A minibinder for an SCO family protein

We start with a 63-residue minibinder that lays a helix and a small sheet against an SCO family protein from Burkholderiales. The structures and binding changes we will discuss all come from computer prediction, with nothing measured at the bench.

The target: MPDLHLVRSDGSRTAFPQALDDGRPVALNFIYTSCTAICPVLSHSFAEFQRRLGPDRERVHMVSISIDPEQDTPRRLAEYAAHFEPGPQWEFYTGSAEASASLQRAFQAWFGGKMHHRPVTFLRAAPGQPWVRLEGFITPDELLVEYRRLVVPR

The starting binder: QNEQEIPESRLARIWLMATGREGLPKVGDIIEWINSRTGKVVFTFLVLRDPKTKRFRLRLSWP

Folding the sequences together gives this model.
């Protein structure tokens, strides 16, 4: 993954992929704030996943990255996020068009533009571990099962 | 407006996620997405269909 700079919804400048490597498992998706059908469902699943974790949510680093940085200012992203009551472990990022494109390429999540966005979710157990790609709309319970498979030994 | 076309396979998935029901919603149905802690609606989809193309559309609303 190339070294990039993104902007968190609070306006903080952040280095990627380094921000993902705080030692926690990561749950990551791609969204944009003007997305009408796909992104609210993806974000709702993250919100309900967070609720199912309760206090344990602090053990997972949740990340949503905008694929429409020209429209998704940090403020617009914060307004979108507020619908879902994110805890401090769930961070929302925007950036430049170049940074966004690089991340989409790195995750093989480019679908021909924002109007062709497809539901996909990524999980990683720890820094240096492989990403697990989950295709389609995933329920909060399904996401919780997949998360626990990664972070809890059998 | 906050409307987007949706393929039937995705609509069926959304319907199952939100309601537990197999199949497709009917045109005019409202699909509610609920905050499980508060019981309040976070957003809704209104199910529409383009009369010419016969394709489904969803209209997003935030309460």
């Amino acid at each position: 993954m190339p070294d990039l700079h993104l902007v968190r919804s609070d306006g903080s400048r952040t280095a990627f992929p380094q921000a993902l490597d705080d030692g926690r498992p990561v749950a990551l998706n791609f969204i944009y704030t003007s997305c009408t059908a796909i992104c609210p469902v993806l974000s709702h699943s993250f919100a309900e996943f967070q609720r199912r974790l309760g206090p344990d949510r602090e053990r997972v680093h949740m990340v949503s990255i905008s694929i429409d940085p020209e429209q998704d200012t940090p403020r617009r992203l914060a307004e979108y996020a507020a619908h879902f009551e994110p805890g401090p472990q769930w961070e929302f990022y925007t950036g430049s068009a170049e940074a966004s494109a690089s991340l989409q390429r790195a995750f093989q999540a480019w679908f021909g533009g924002k109007m062709h966005h497809r539901p996909v979710t990524f999980l990683r157990a720890a820094p240096g571990q492989p990403w697990v790609r989950l295709e389609g709309f995933i329920t909060p319970d399904e996401l919780l099962v997949e998360y626990r498979r990664l972070v809890v030994p059998r | 407006q906050n409307e987007q076309e949706i393929p039937e396979s995705r609509l069926a998935r959304i319907w199952l996620m939100a309601t537990g029901r197999e199949g497709l919603p009917k045109v005019g149905d409202i699909i509610e997405w609920i905050n499980s802690r508060t019981g309040k609606v976070v957003f809704t989809f209104l199910v529409l269909r383009d009369p010419k193309t016969k394709r489904f559309r969803l209209r997003l609303s935030w309460p």

The binder's first helix sits against the target's Val41 and the loop around Phe137. Its sheet covers the target's Pro40, His44 and Phe84, while a polar turn meets the target's Glu48, Arg51 and Glu85. Each round makes mutations in the template, our best design so far, and is judged against it.

Round 1 makes F43M and F45K. Binder Phe43 rests against the target's Pro40, His44 and Phe84, and Phe45 against its Ala37 and Val41. The pair is predicted to be very unfavorable for binding. Neither replacement holds a steady contact, and binder Met17 loses target Val41. Removing both rings and adding a charge probably breaks up a hydrophobic patch.

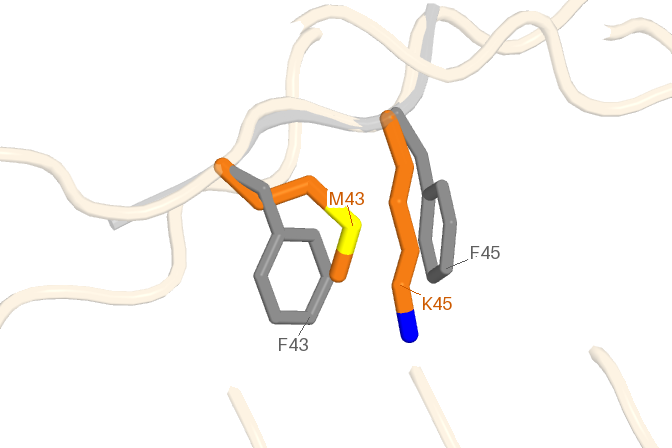
F43M and F45K with the old binder laid onto the new pose, old side chains gray and new ones orange; target residues, blue in these close-ups, are too distant to be drawn. Each close-up shows one of several predicted models, with close polar atoms joined by dashes; the text follows the consensus of the predictions, so the two can differ.

Round 2 brings W33F and S36P. Binder Trp33 lies against the target's Val41 and His44, and Ser36 hydrogen-bonds to target Glu48 through backbone and side chain. Adding these mutations should make binding much weaker. Phe33 keeps only His44, and Pro36 merely leans on the target's Glu48 and Arg51. Proline has neither an amide hydrogen nor a hydroxyl to donate, which may explain the loss.

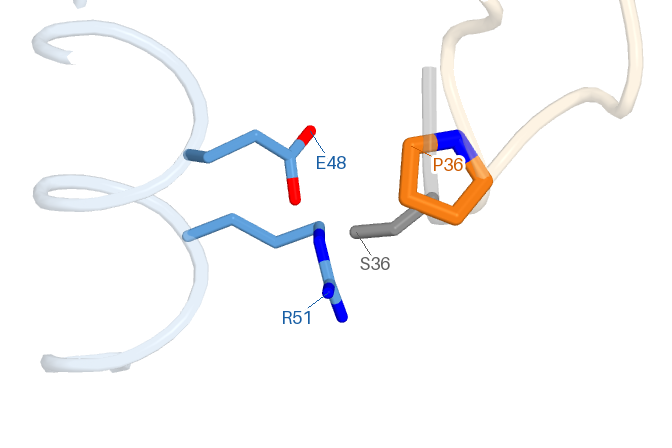
S36P beside target Glu48 and Arg51.

Round 3 pairs S36G, at that same Glu48 partner, with L60P, where the leucine touches the target's Thr36 and Pro40. If the binder takes these on, its engagement will likely be impaired. Gly36 keeps only the backbone hydrogen bond, and Pro60 reaches only Thr36. The missing hydroxyl could matter, as could a proline within a strand.

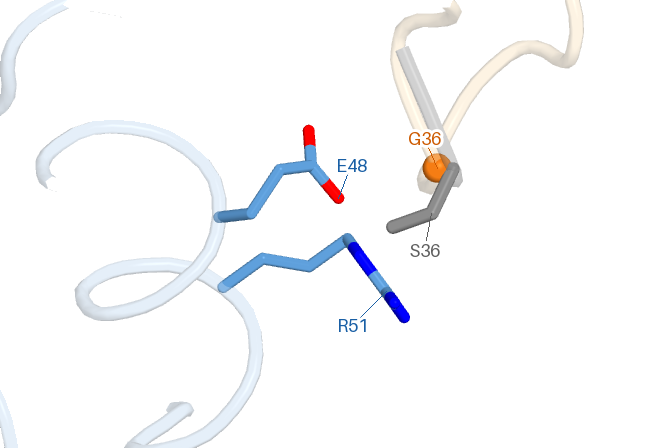
S36G beside target Glu48 and Arg51.

Round 4 tries M17E and N35R. Binder Met17 nestles among the target's Val41, Phe137 and Thr139, while Asn35 hydrogen-bonds to its Arg51 and Glu85. Against the template, this pair likely loses badly on binding. The complex cannot be placed reliably, so we have no new contacts to read. A carboxylate in a greasy site and an arginine facing Arg51 are both plausible causes.

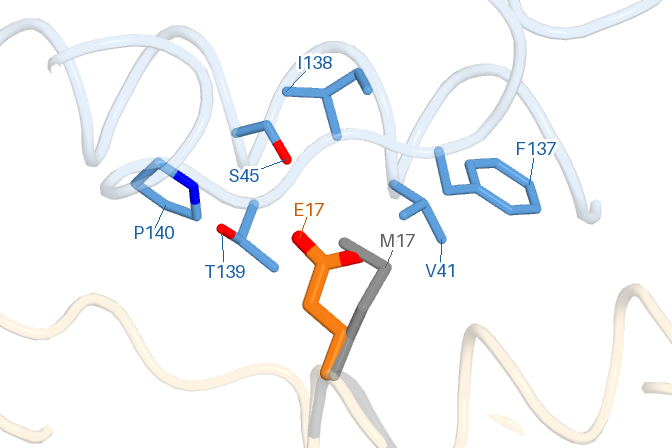
M17E laid onto the earlier design's pose, near target Val41, Phe137 and Thr139.

Round 5 combines E3K, where the glutamate just grazes target Thr36, with S36T, at the serine bonded to target Glu48. With these in place, predicted binding stays about level. Lys3 remains peripheral, and Thr36 of the binder keeps the hydrogen bonds while nestling against Glu48. Threonine presumably serves because it preserves both the amide hydrogen and the hydroxyl. Without a gain, the template stays.

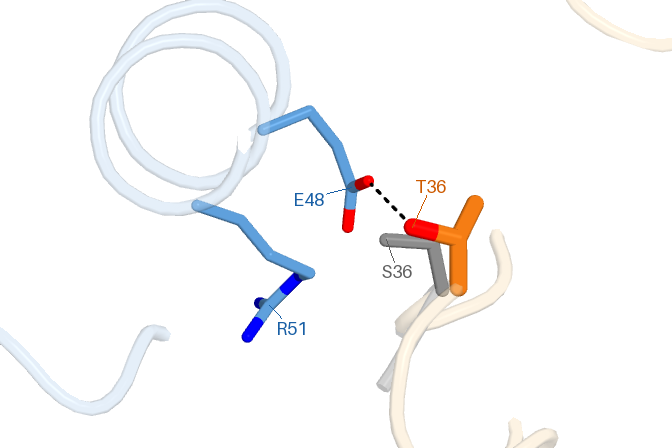
S36T beside target Glu48 and Arg51.

Round 6 makes Q4M and F43Q. Binder Gln4 touches target Thr36 and hydrogen-bonds to the backbone of Ala37, while Phe43 covers target Pro40, His44 and Phe84. Relative to the template, the pair seems to strongly disfavor complex formation. No dependable arrangement emerges. A polar amide may be a poor substitute for the ring, though we cannot separate the two mutations.

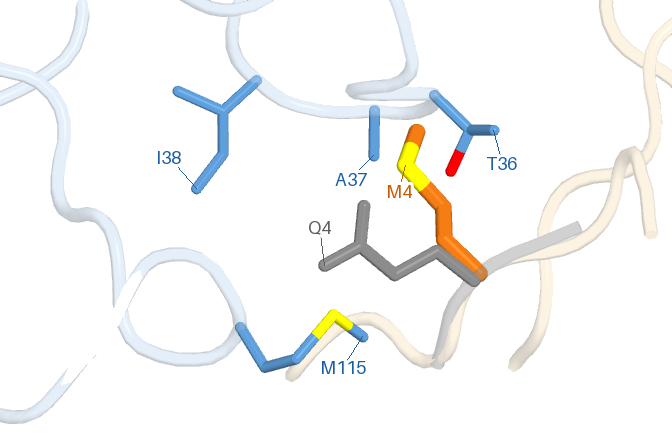
Q4M laid onto the earlier design's pose, near target Thr36, Ala37 and Met115.

Round 7 takes M17Q and V42S. Binder Met17 sits by the target's Val41 and Phe137, and Val42 meets its His83 and Phe84. The combination is predicted to be very unfavorable for binding. The docking is again uncertain, perhaps because both mutations put polar groups where nonpolar ones met the target.

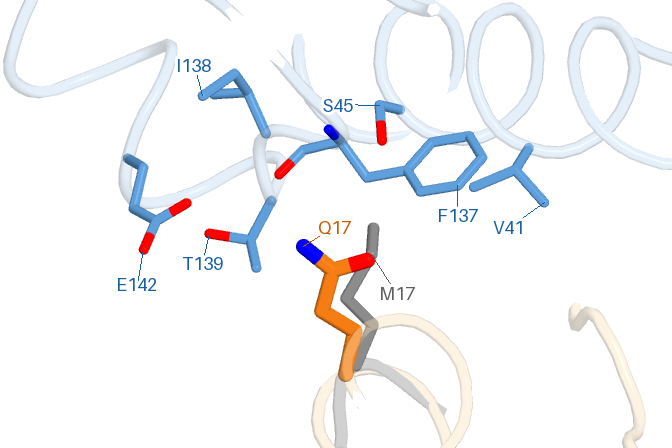
M17Q laid onto the earlier design's pose, near target Val41, Phe137 and Thr139.

Round 8 brings Q4P and I34Y. Binder Gln4 bonds to the backbone of target Ala37, and Ile34 uses its own backbone to bond to target His44. Adding these should leave binding about the same. Pro4 now touches target Met115 instead, and Tyr34 keeps the backbone bond, which needs no particular side chain. Gln4's hydrogen bond appears dispensable, but neither mutation is kept.

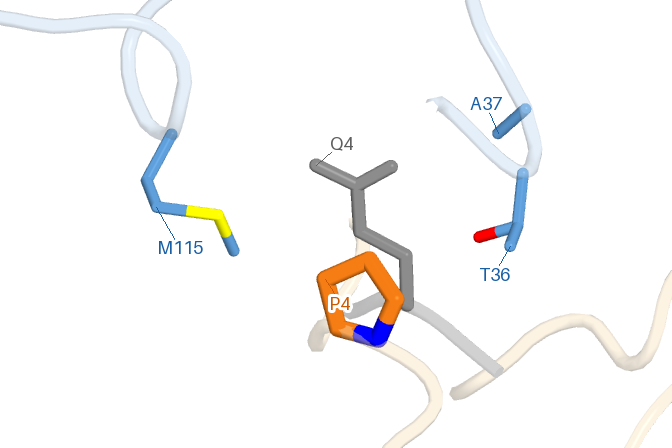
Q4P with target Thr36, Ala37 and Met115.

Round 9 tests N35G and L60V. Binder Asn35 links the target's Arg51 and Glu85, and Leu60 spans its Thr36 and Pro40. If the binder takes these on, its engagement will likely be severely impaired. Gly35 only skims the target's His44 and Glu48, and Val60 falls short of Pro40. Lost hydrogen bonds and lost reach could both contribute.

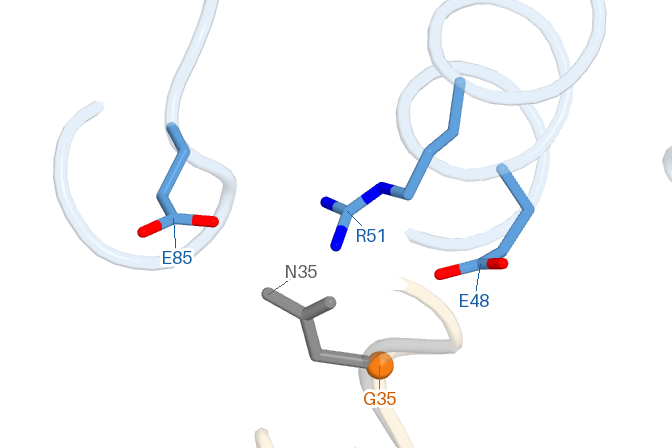
N35G with target Glu48, Arg51 and Glu85.

Round 10 pairs Q4N with F43Y, changing the glutamine by target Ala37 and the ring over target Pro40, His44 and Phe84. Against the template, this likely loses on binding. Yet Asn4 hydrogen-bonds to target Thr36, and Tyr43 keeps the ring's contacts while bonding to the target backbone at Pro40 and Val41. The contacts do not explain the result, although burying a hydroxyl can cost more than its bonds repay.

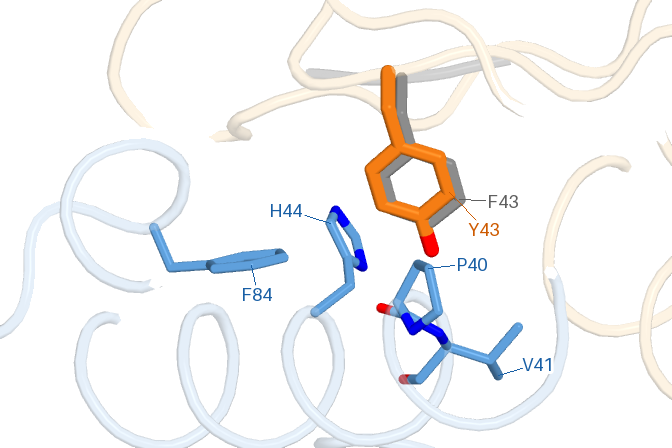
F43Y among target Pro40, Val41, His44 and Phe84.

Round 11 makes R13S and L60Y. Binder Arg13 lies along target Phe137, bonds to its backbone and forms a salt bridge with target Glu142; Leu60 touches target Thr36 and Pro40. With these in place, predicted binding falls sharply. Ser13 hardly reaches Phe137, and Tyr60 keeps only Thr36. Serine seems too short for arginine's role, and tyrosine may fit poorly.

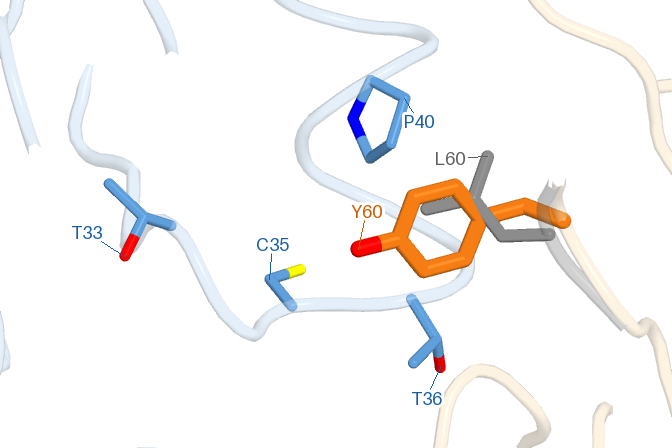
L60Y near target Thr33, Cys35, Thr36 and Pro40.

Round 12 combines W33L with F43Y, replacing two rings that both touch target His44. Relative to the template, this seems to strongly disfavor complex formation. Tyr43 makes the same contacts as before, but Leu33 misses target Val41, and binder Ile34 loses its bond to His44. The drop exceeds that of round 10, hinting that leucine fills this site poorly.

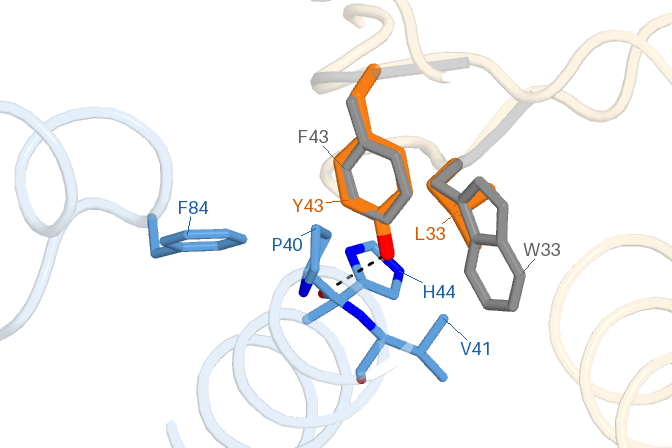
F43Y and W33L with target Pro40, Val41, His44 and Phe84.

Round 13 tries R37S and V42S. Binder Arg37 forms a salt bridge with target Glu85, close to the like charge of target Arg51, and Val42 meets target His83 and Phe84. The pair is predicted to be unfavorable for binding. Both serines make only glancing contact, so any relief from repulsion is apparently outweighed. The milder loss than in round 7, which shared V42S, suggests that M17Q did harm there.

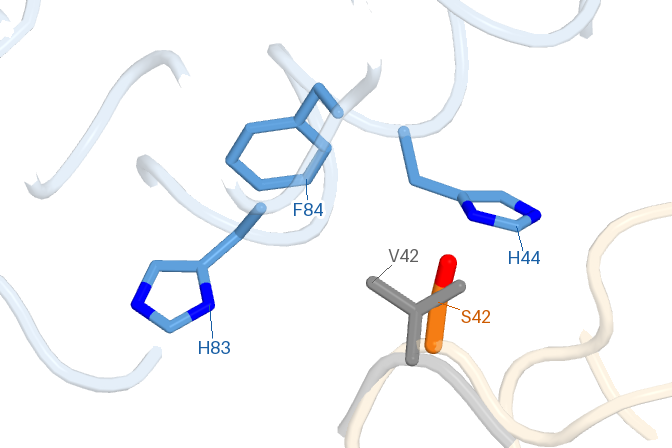
V42S near target His44, His83 and Phe84.

Round 14 brings R37K and L60Y, altering the arginine paired with target Glu85 and the leucine over target Thr36 and Pro40. Adding these should make binding much weaker. Lys37 rests against target Arg51 without the salt bridge. Tyr60 bonds to the backbone of target Thr33 but again misses Pro40, a loss shared by every replacement for Leu60 and a plausible part of the cause.

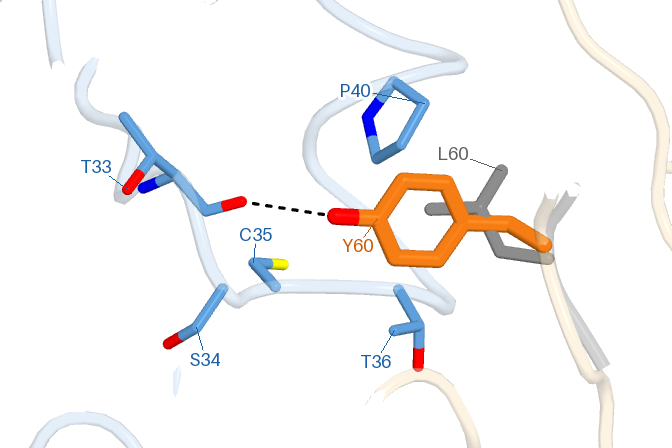
L60Y near target Thr33, Ser34, Thr36 and Pro40.

Round 15 makes R10G and W33F. Binder Arg10 touches target Phe137 but sits near the positive Arg118, and Trp33 covers target Val41 and His44. If the binder takes these on, its engagement will likely be enhanced. Gly10 scarcely meets Phe137, while Phe33 this time keeps both of tryptophan's partners. Relief of charge repulsion is a reasonable guess, and Phe33's fit here points toward proline as the trouble in round 2. Both mutations enter the template.

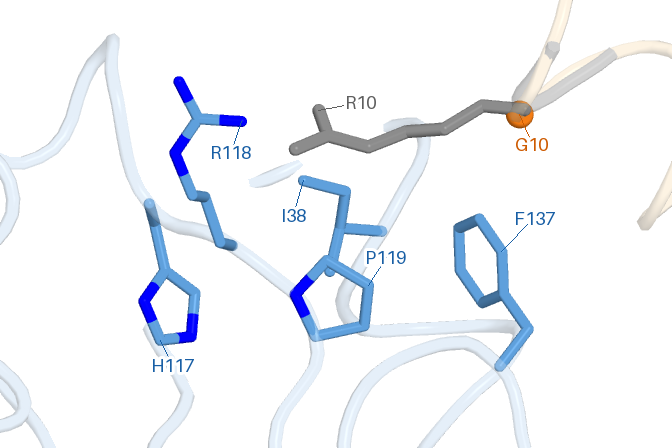
R10G with target Ile38, Arg118, Pro119 and Phe137.

Round 16 tries G10Y and F56Y. Binder Gly10 only brushes target Phe137, and Phe56 has no consistent contact. Against the new template, the pair likely wins on binding. Tyr10 settles among the target's Ile38, Pro119 and Phe137, while Tyr56 stays out of the interface. The gain probably comes from an uncharged ring filling that nonpolar space, and we carry both mutations forward.

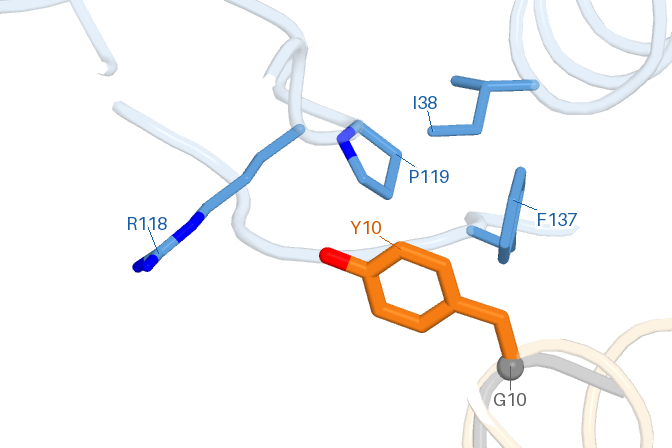
G10Y with target Ile38, Arg118, Pro119 and Phe137.

Round 17 pairs N2M with F43M. Binder Asn2 grazes target Thr36, and Phe43 now contacts target Pro40, Val41, His44 and Phe84. With these in place, predicted binding falls. Met2 gains a firmer touch on Thr36, but Met43 loses Phe84, and binder Val42 and Leu60 slip from target His83 and Pro40. A flexible chain seems unable to fill the ring's space.

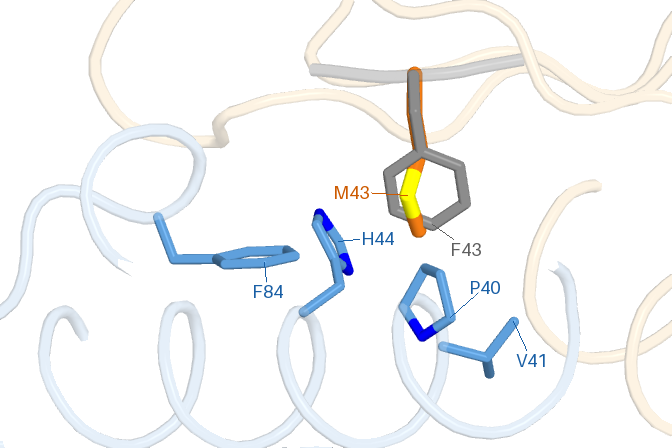
F43M among target Pro40, Val41, His44 and Phe84.

Round 18 makes R13L and F43S. Binder Arg13 engages the target's Phe137 and Glu142, and Phe43 sits over its Pro40, Val41, His44 and Phe84. Relative to the template, the pair seems to strongly disfavor complex formation. Leu13 still touches Phe137 but has no hydrogen bond or salt bridge, and Ser43 holds no lasting contact. Either loss could account for the drop.

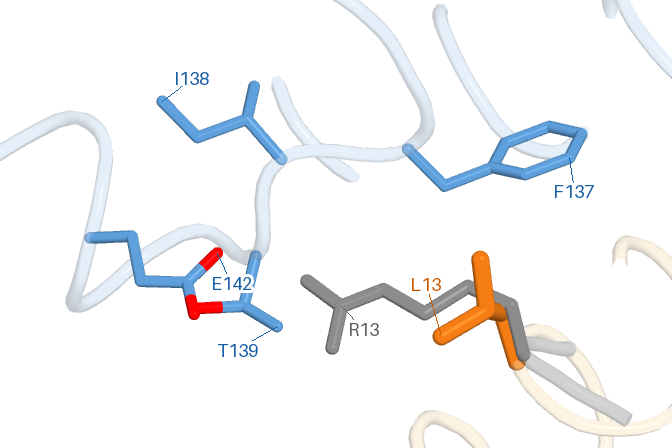
R13L with target Phe137, Ile138, Thr139 and Glu142.

The best design overall is the one from round 16, which differs from the start by R10Y, W33F and F56Y. It is predicted to bind far better than the start, with a confidently modelled interface.

Its sequence: QNEQEIPESYLARIWLMATGREGLPKVGDIIEFINSRTGKVVFTFLVLRDPKTKRYRLRLSWP

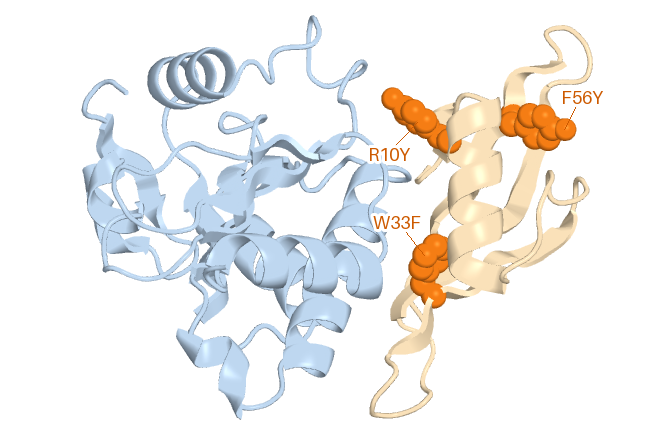
The final complex, target pale blue and binder pale orange, with side chains that differ from the start as orange spheres.

So what does this target want? Since the mutations came in pairs, our reading of any one position is an inference. The predictions favor a hydrophobic core, with binder Phe43 and Phe45 over the target's helix around Pro40 and Val41, an aromatic ring at position 33 beside them, and Leu60 reaching target Pro40. Binder Val42 and Trp62 cover target His83 and Phe84. On the binder's helix, they favor nonpolar Ile14 and Met17 against target Phe137, and tyrosine at position 10 rather than a positive charge near target Arg118.

Around that core, they favor binder Arg13 for target Glu142, Asn35 for target Arg51 and Glu85, and serine or threonine at position 36 for target Glu48. Binder positions 3, 4 and 34 look more forgiving. The predictions argue against polar or charged groups in the core, proline or glycine at position 36, and any of the tested substitutes for Phe43 or Leu60, even those that add a hydrogen bond.